The target is the 10 kDa chaperonin.

Target sequence: MQTTADLIAKLNQPGARLRVAVVRIKSAKDTFVDMAPTEEQGAIRGVVEATPHAIYLDNGKMLPIGCVGQYIFDGSEDRFTVDLGGISKIVYEIAQGAA

Starting minibinder sequence: SFIFTPQMVDSFLELMTERFQMQLKYFKKKGYTKEELKELFELYKEFFKKEMKKADEEGVRKMRETLEEFEKKVEAFS

This is the structural model for those sequences.
């Protein structure tokens, strides 16, 4: 994916699912360290709807990452990263198929 | 011109609370100092200040209360 529009289109496809793959947190010296997500964070969730501001999940949760974060794309078709104010980065993984 | 809904404010604060807790645990595990944690916390304050511009009075109040809770934990850090 190269743009936010590409991401939104992909997430709105029937059967799109999402999970947190990696949580990156800032250390004391302007470096990031990779943390395994918690079981809840890493659980795969169906995407109900994606808008430019938020992603709505099938567990009733809403991710406001489009309005509070900055998307980072590396051309991957199944991953994207969100930068939260330079404090944290979240690597998301997209899956397709029946729930 | 964009204004957070109450649900977006709550979800934002839940997300940031989760991240702050992970960072506290990491800093404690690595033996980082309170001063190093205060430096990181300045980034949280800057980020919340930016996001408050997108919230109504109630949202700003909730964000300030959460940031005050974080600050208490920073000051108690050993």
């Amino acid at each position: 994916m190269q743009t936010t529009a590409d991401l939104i289109a992909k997430l709105n496809q029937p059967g799109a699912r999402l999970r947190v793959a990696v949580v990156r947190i800032k250390s004391a010296k302007d470096t990031f360290v990779d943390m395994a997500p918690t079981e809840e964070q890493g659980a795969i969730r169906g995407v109900v709807e994606a808008t430019p501001h938020a992603i709505y999940l099938d567990n009733g949760k809403m991710l406001p990452i489009g309005c509070v974060g900055q998307y980072i794309f590396d051309g991957s078709e199944d991953r994207f990263t969100v930068d939260l104010g330079g404090i944290s980065k979240i690597v998301y993984e997209i899956a397709q198929g029946a729930a | 011109s964009f204004i957070f809904t109450p649900q977006m404010v709550d979800s934002f604060l839940e997300l940031m609370t989760e991240r702050f807790q992970m960072q506290l645990k990491y800093f404690k595990k690595k033996g980082y100092t309170k001063e190093e944690l205060k430096e990181l916390f300045e980034l949280y304050k800057e980020f919340f200040k930016k996001e408050m511009k997108k919230a109504d009075e109630e949202g700003v109040r909730k964000m300030r209360e959460t940031l005050e809770e974080f600050e208490k934990k920073v000051e108690a850090f050993s």

All structures and binding effects described here are computed predictions, and none has been measured.

## Candidate 1: position 18

Changing glutamate 18 to leucine, in the binder's first helix, is computed to be neutral relative to the starting design. Glu18 lies against the target's Gln41 and forms a hydrogen bond with it. A leucine side chain cannot make that bond and only grazes Gln41, so the bond appears to contribute little. The starting design remains the running best.

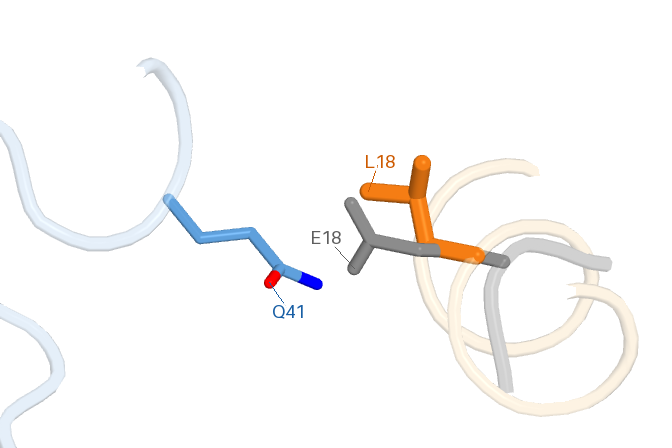
Glutamate 18 to leucine beside target Gln41, with the old side chain in gray, the new one in orange and the target's residues in blue. These views use one predicted model apiece and draw its polar contacts as dashes; some don't hold up in repeat predictions, and the text doesn't count them.

## Candidate 2: position 23

The substitution of glutamine 23 to tyrosine, also in the first helix, is computed to be unfavorable and is dropped. Gln23 rests on target Ile25 and hydrogen-bonds to the backbone of target Lys26 and Ile87. Tyrosine preserves these interactions and adds packing against Lys26 and Ile87. Elsewhere, however, binder Arg19 loses its hydrogen bond to target Ser88, and binder Leu40 loses contact with Lys26. The bulky ring may fit only at its neighbors' expense.

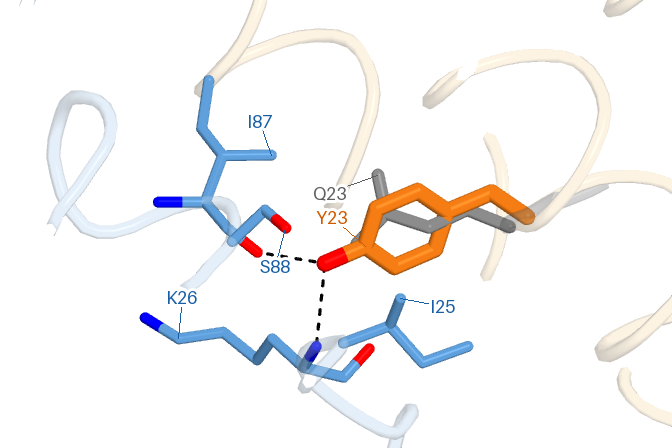
Glutamine 23 to tyrosine, with target Ile25, Lys26, Ile87 and Ser88.

## Candidate 3: position 15

Leucine 15 to isoleucine, in the first helix, makes no appreciable computed difference, so leucine stays. Leu15 sits against target Leu84, whereas isoleucine, which branches closer to the backbone, only brushes Leu84 and target Pro64. Binder Glu18 also stops packing against target Gln41. A looser fit seems tolerable here, at least with a side chain that is still hydrophobic.

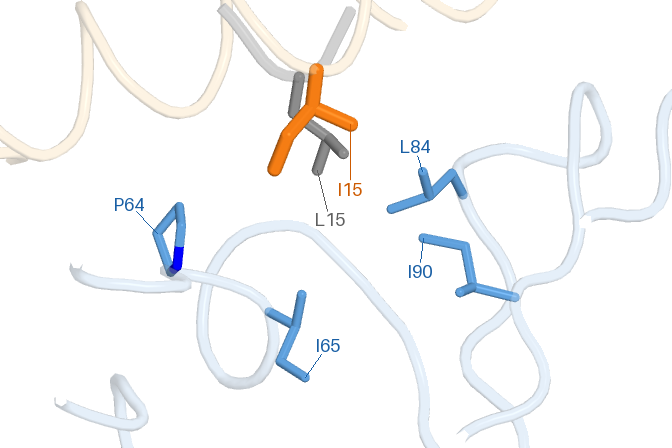
Leucine 15 to isoleucine among target Pro64, Ile65, Leu84 and Ile90.

## Candidate 4: position 27

Late in the first helix, phenylalanine 27 to methionine is computed to be neutral and is not kept. The ring covers target Ser27 and Ala28, while the flexible methionine finds no lasting partner. Binder Tyr26 gains contact with target Met35, and binder Arg19 loses its hydrogen bond to target Ser88. Either the gain offsets the losses or the ring matters little.

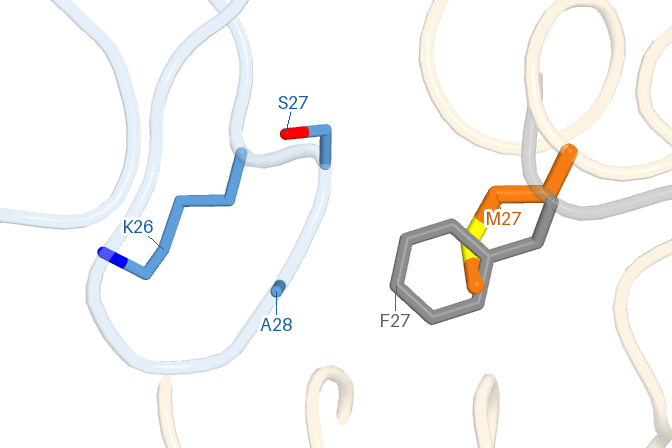
Phenylalanine 27 to methionine near target Lys26, Ser27 and Ala28.

## Candidate 5: position 43

In the second helix, leucine 43 to aspartate leaves predicted binding about the same. Leu43 touches target Lys26 and Ile87. Aspartate still touches Ile87 and forms a salt bridge with Lys26, which may compensate for the smaller nonpolar surface. Lysine offers both a hydrocarbon stem and a charged tip, so it can accept quite different partners. The running best retains leucine.

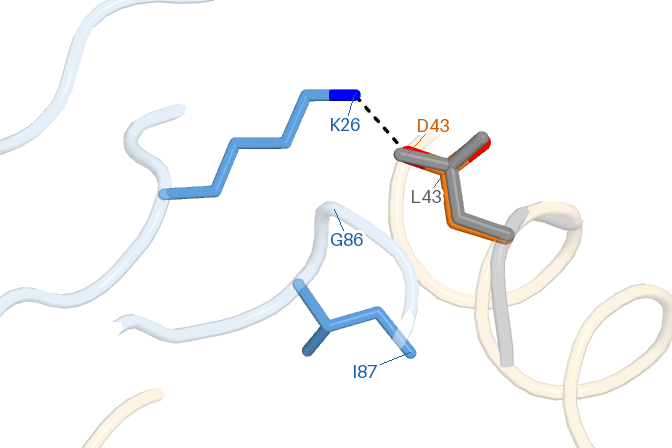
Leucine 43 to aspartate, with target Lys26, Gly86 and Ile87.

## Candidate 6: position 12

The computed effect of phenylalanine 12 to tyrosine is neutral, and phenylalanine stays. From this site in the first helix, either ring leans on target Val68. The added hydroxyl picks up no hydrogen bond to the target, which probably explains the lack of change.

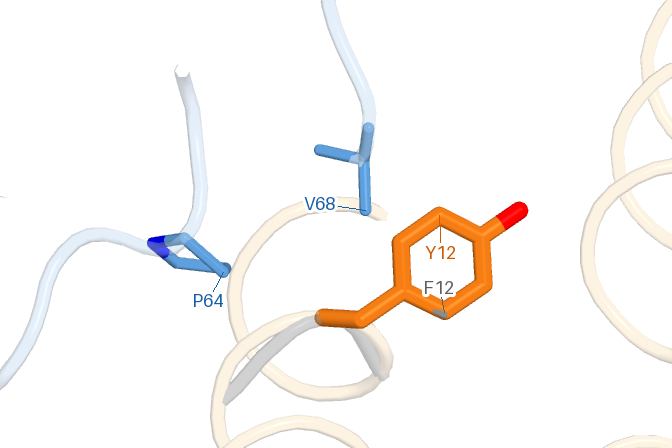
Phenylalanine 12 to tyrosine beside target Pro64 and Val68.

## Candidate 7: position 7

Glutamine 7 to glutamate, early in the first helix, is computed to be neutral and is set aside. The side chains have nearly the same shape, and both lie along target Met62. The new negative charge forms no salt bridge with the target, leaving the contact much as it was.

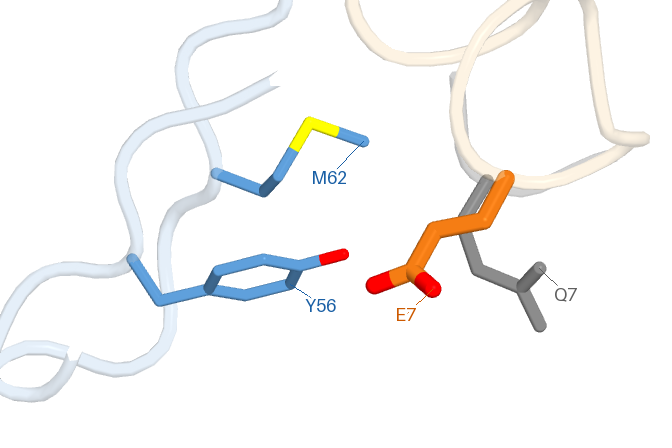
Glutamine 7 to glutamate near target Tyr56 and Met62.

## Candidate 8: position 51

Glutamate 51 to glutamine, in the second helix, is computed to be favorable, and this candidate becomes the running best. Both residues contact target Val68, so the contacts alone do not explain the gain. One possibility is that a neutral amide is easier than a charged carboxylate to shield from water beside a hydrophobic valine.

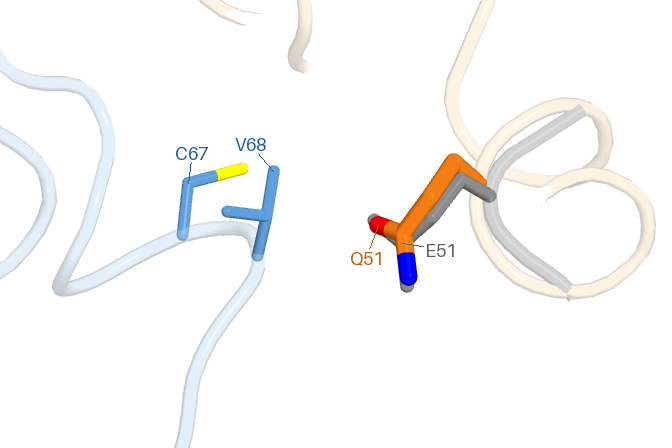
Glutamate 51 to glutamine, with target Cys67 and Val68.

## Candidate 9: position 47

With Gln51 in place, phenylalanine 47 to tyrosine has a neutral computed effect and is not carried forward. Phe47 reaches from the second helix to target Val68, Leu84, Gly85 and Ile87. Tyrosine trades the Val68 packing for a hydrogen bond to that residue's backbone and keeps the rest, while binder Leu40 loses contact with target Lys26. The new bond may simply repay the lost packing.

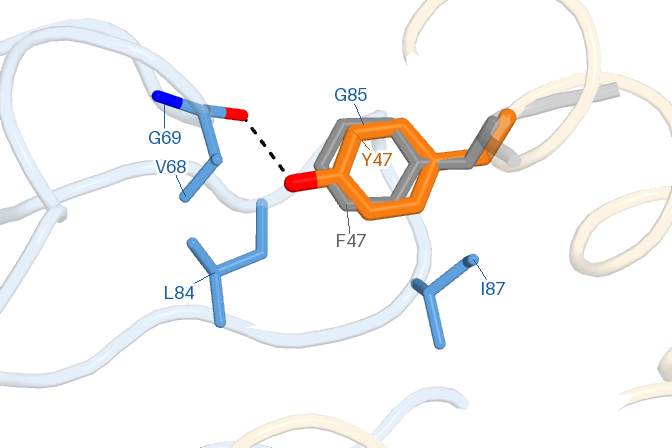
Phenylalanine 47 to tyrosine among target Val68, Gly69, Leu84, Gly85 and Ile87.

## Candidate 10: position 4

In the binder's N-terminal loop, phenylalanine 4 to methionine is computed to be favorable. Met4 joins Gln51 in the running best. The old and new side chains both meet Cys67 and Val68 on a target helix, so no new partner accounts for the improvement. A flexible, unbranched chain may follow this nonpolar surface more comfortably than a rigid ring.

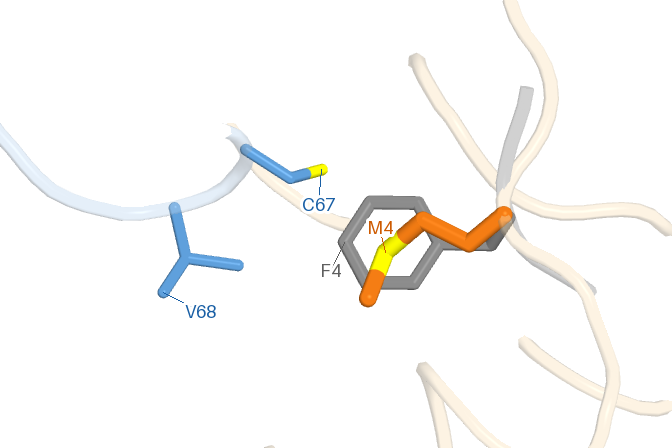
Phenylalanine 4 to methionine beside target Cys67 and Val68.

## Candidate 11: position 54

Predicted binding holds steady on changing lysine 54 to isoleucine in the second helix. Lys54 donates a hydrogen bond to the backbone of target Cys67, and isoleucine replaces it with nonpolar contact against the same residue. These ways of engaging Cys67 appear to be of similar worth. Lysine is retained.

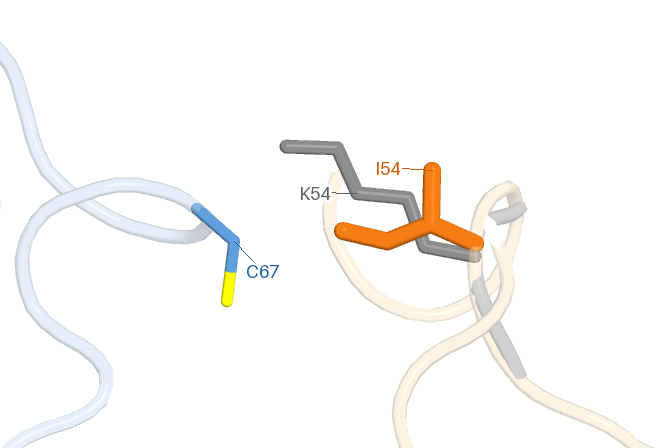
Lysine 54 to isoleucine next to target Cys67.

## Candidate 12: position 14

Glutamate 14 to arginine reverses a charge on the first helix and is computed to be neutral. Glu14 forms a salt bridge with target Lys61 in the starting model, but hardly reaches it in the running best. Arginine makes no stable target contact. A pairing that comes and goes between models probably contributes little, which would make it cheap to lose. Glutamate stays.

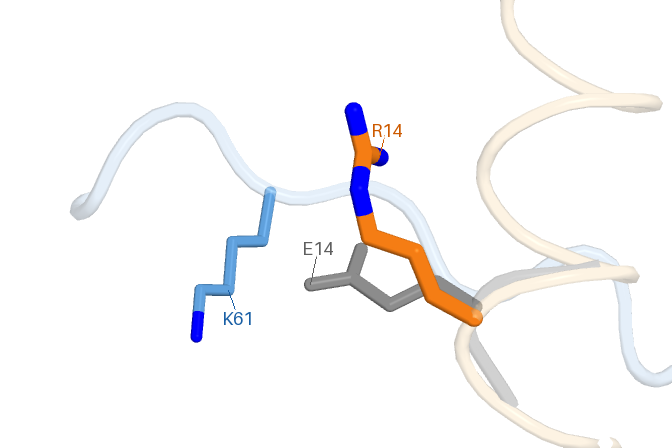
Glutamate 14 to arginine near target Lys61.

## Candidate 13: position 26

The substitution of tyrosine 26 to leucine, in the first helix, is computed to be neither favorable nor unfavorable and is not adopted. Leucine keeps the tyrosine's contacts with target Ile25 and Val33 but exchanges Ser27 for Met35. Binder Met22 and Lys25 gain contact with target Ile25 and Met35, respectively. Meanwhile, hydrogen bonds disappear between binder Arg19 and target Ser88, and between binder Gln23 and the target's Ile87 backbone. The extra packing plausibly balances these losses.

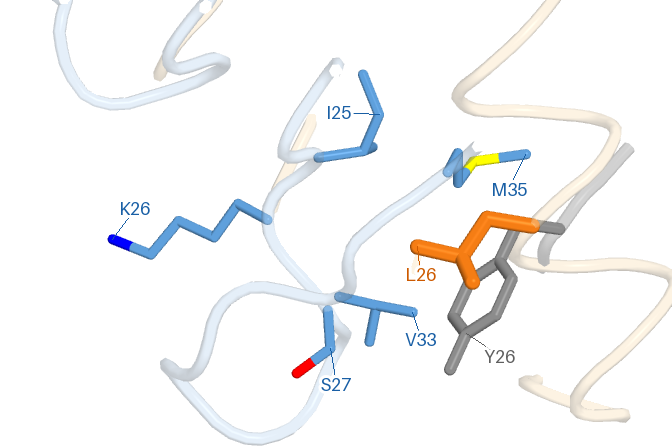
Tyrosine 26 to leucine, with target Ile25, Lys26, Ser27, Val33 and Met35.

## Candidate 14: position 7

Changing glutamine 7 to arginine is computed to be neutral, leaving the running best unchanged. The longer side chain maintains contact with target Met62, extends to target Tyr56 and hydrogen-bonds to the target backbone at Gly60. The cost of immobilizing a flexible arginine may cancel these additions. Since glutamate is also tolerated, position 7 seems fairly indifferent to charge.

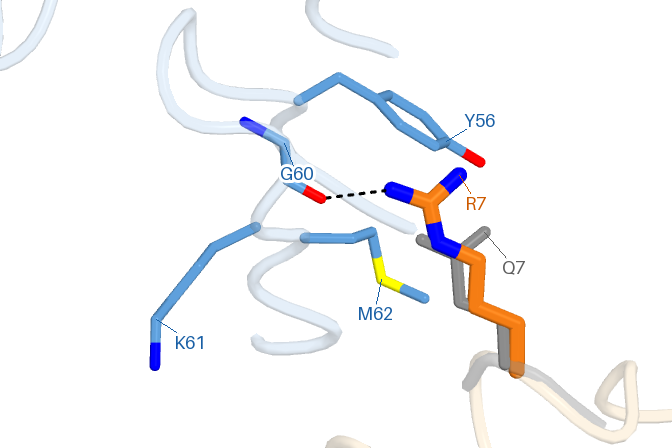
Glutamine 7 to arginine near target Tyr56, Gly60, Lys61 and Met62.

## Candidate 15: position 19

Midway along the first helix, arginine 19 to isoleucine is computed to be favorable and enters the running best alongside Met4 and Gln51. Arg19 stretches across Val23, Ser88 and Ile90 on the target's strands and hydrogen-bonds to Ser88. Isoleucine keeps only the packing against Ser88, while binder Met16 gains contact with target Ile87. The benefit may come from removing a charge from a largely hydrophobic surface, or from letting Met16 settle against the target. A residue with fewer contacts of its own can thus give better predicted binding.

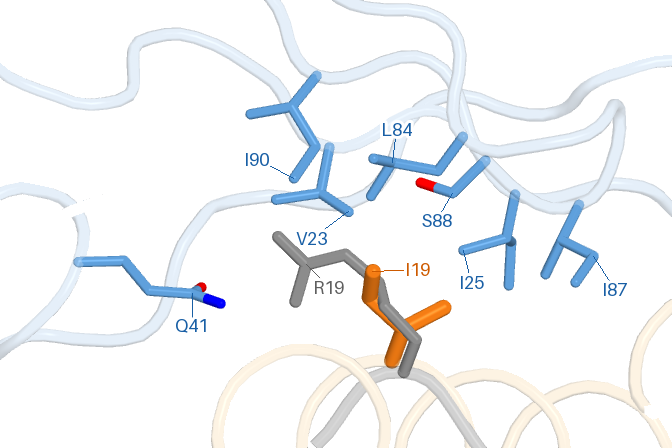
Arginine 19 to isoleucine among target Val23, Ile25, Gln41, Leu84, Ile87, Ser88 and Ile90.

## Candidate 16: position 36

For glutamate 36 to lysine, early in the second helix, the computed outcome is neutral. In the running best, Glu36 touches Ala28 and forms a salt bridge with Lys29, both in a target loop. Lysine keeps only the Ala28 contact. Target Ile87 also loses its contact with binder Met16 and its backbone hydrogen bond with binder Gln23. The contacts do not explain why these losses cost so little, and they caution against crediting Met16 for the previous gain. Glutamate is retained.

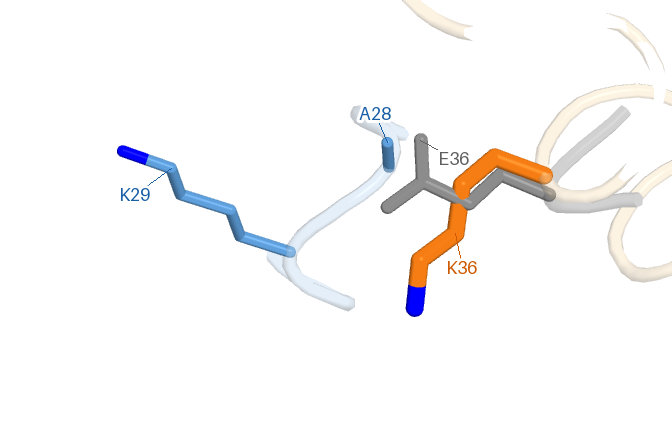
Glutamate 36 to lysine beside target Ala28 and Lys29.

## Candidate 17: position 22

Methionine 22 to isoleucine, in the first helix, produces no clear computed change and is not kept. Met22 lies against target Val23 and Met35. Isoleucine holds on to Met35 but shifts from Val23 to target Ile25, and binder Tyr26 now reaches Met35 too. This hydrophobic patch seems to accept either arrangement.

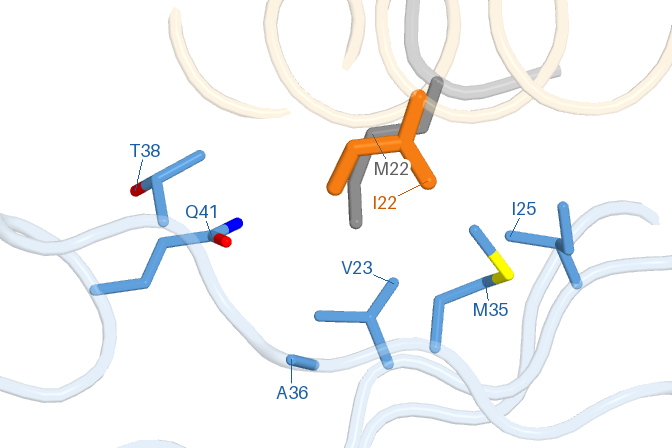
Methionine 22 to isoleucine, with target Val23, Ile25, Met35 and nearby residues.

## Candidate 18: position 2

Phenylalanine 2 to tryptophan, in the N-terminal loop, is computed to be neutral, so phenylalanine remains. Both rings rest against target His53 and Cys67. The larger indole reaches no additional target residue, suggesting that its extra surface goes unused.

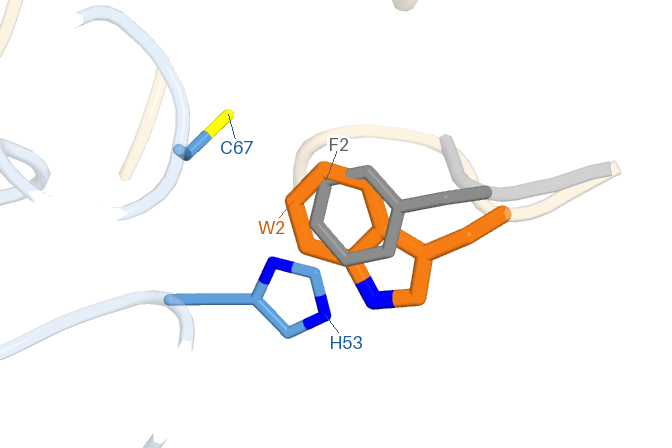
Phenylalanine 2 to tryptophan beside target His53 and Cys67.

## Candidate 19: position 2

Changing phenylalanine 2 to leucine leaves predicted binding level with the running best, which stays as it is. Leucine meets the same target residues, His53 and Cys67, and binder Met8 gains contact with Cys67. Together with the tryptophan result, this suggests that the site accepts hydrophobic side chains of various sizes and does not require a ring.

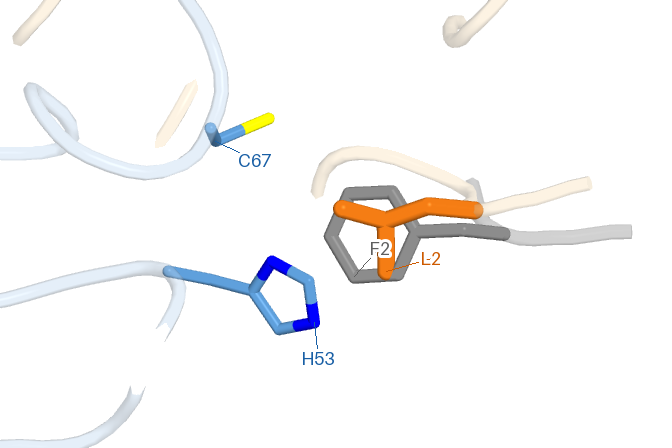
Phenylalanine 2 to leucine beside target His53 and Cys67.

## The resulting design

The best design overall is candidate 15, which carries phenylalanine 4 to methionine, arginine 19 to isoleucine and glutamate 51 to glutamine. Together these substitutions are computed to be strongly favorable relative to the starting design, and the interface is predicted with confidence.

Final sequence: SFIMTPQMVDSFLELMTEIFQMQLKYFKKKGYTKEELKELFELYKEFFKKQMKKADEEGVRKMRETLEEFEKKVEAFS

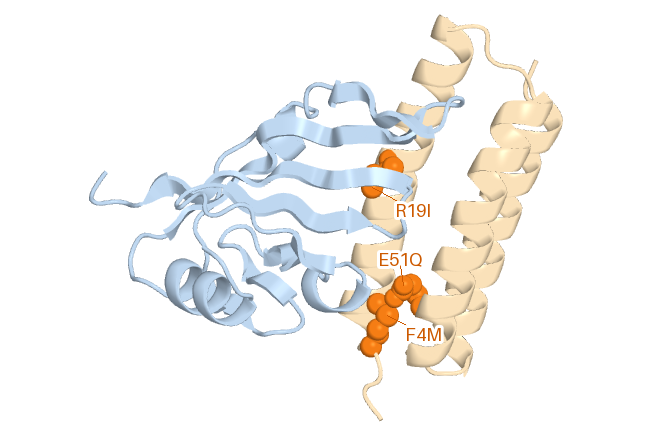
The whole final complex, with the target in pale blue, the binder in pale orange and the side chains that differ from the start as orange spheres.

## What the predictions favor

The predictions favor uncharged side chains against the target's hydrophobic surfaces. One such surface is the helical patch at Cys67 and Val68, covered by binder Phe2, Met4, Phe12, Phe47 and Gln51. Here methionine is preferred to phenylalanine at position 4, and a neutral amide to a carboxylate at position 51. Position 2 accepts several hydrophobic shapes, while positions 12 and 47 take either phenylalanine or tyrosine.

Another surface spans the target's strands, including Val23, Ile25, Met35, Leu84, Ile87 and Ser88. The predictions favor compact, nonpolar isoleucine over arginine at binder position 19, with some freedom of hydrophobic shape at positions 15, 22 and 26. Binder Gln23 supplies hydrogen bonds to the target backbone. Tyrosine is the substitution to avoid there, probably because of its bulk.

Binder Ser11 also hydrogen-bonds to the target backbone, at Met62, and binder Met8, Met16, Tyr32, Leu40 and Tyr44 add packing, although their preferences are untested. Positions 7, 14, 18, 36, 43 and 54 each tolerate a change of charge, and adding a salt bridge or hydrogen bond among them brings no predicted gain. Against this target, the predictions favor matching a side chain's size and polarity to the surface it covers over simply adding contacts.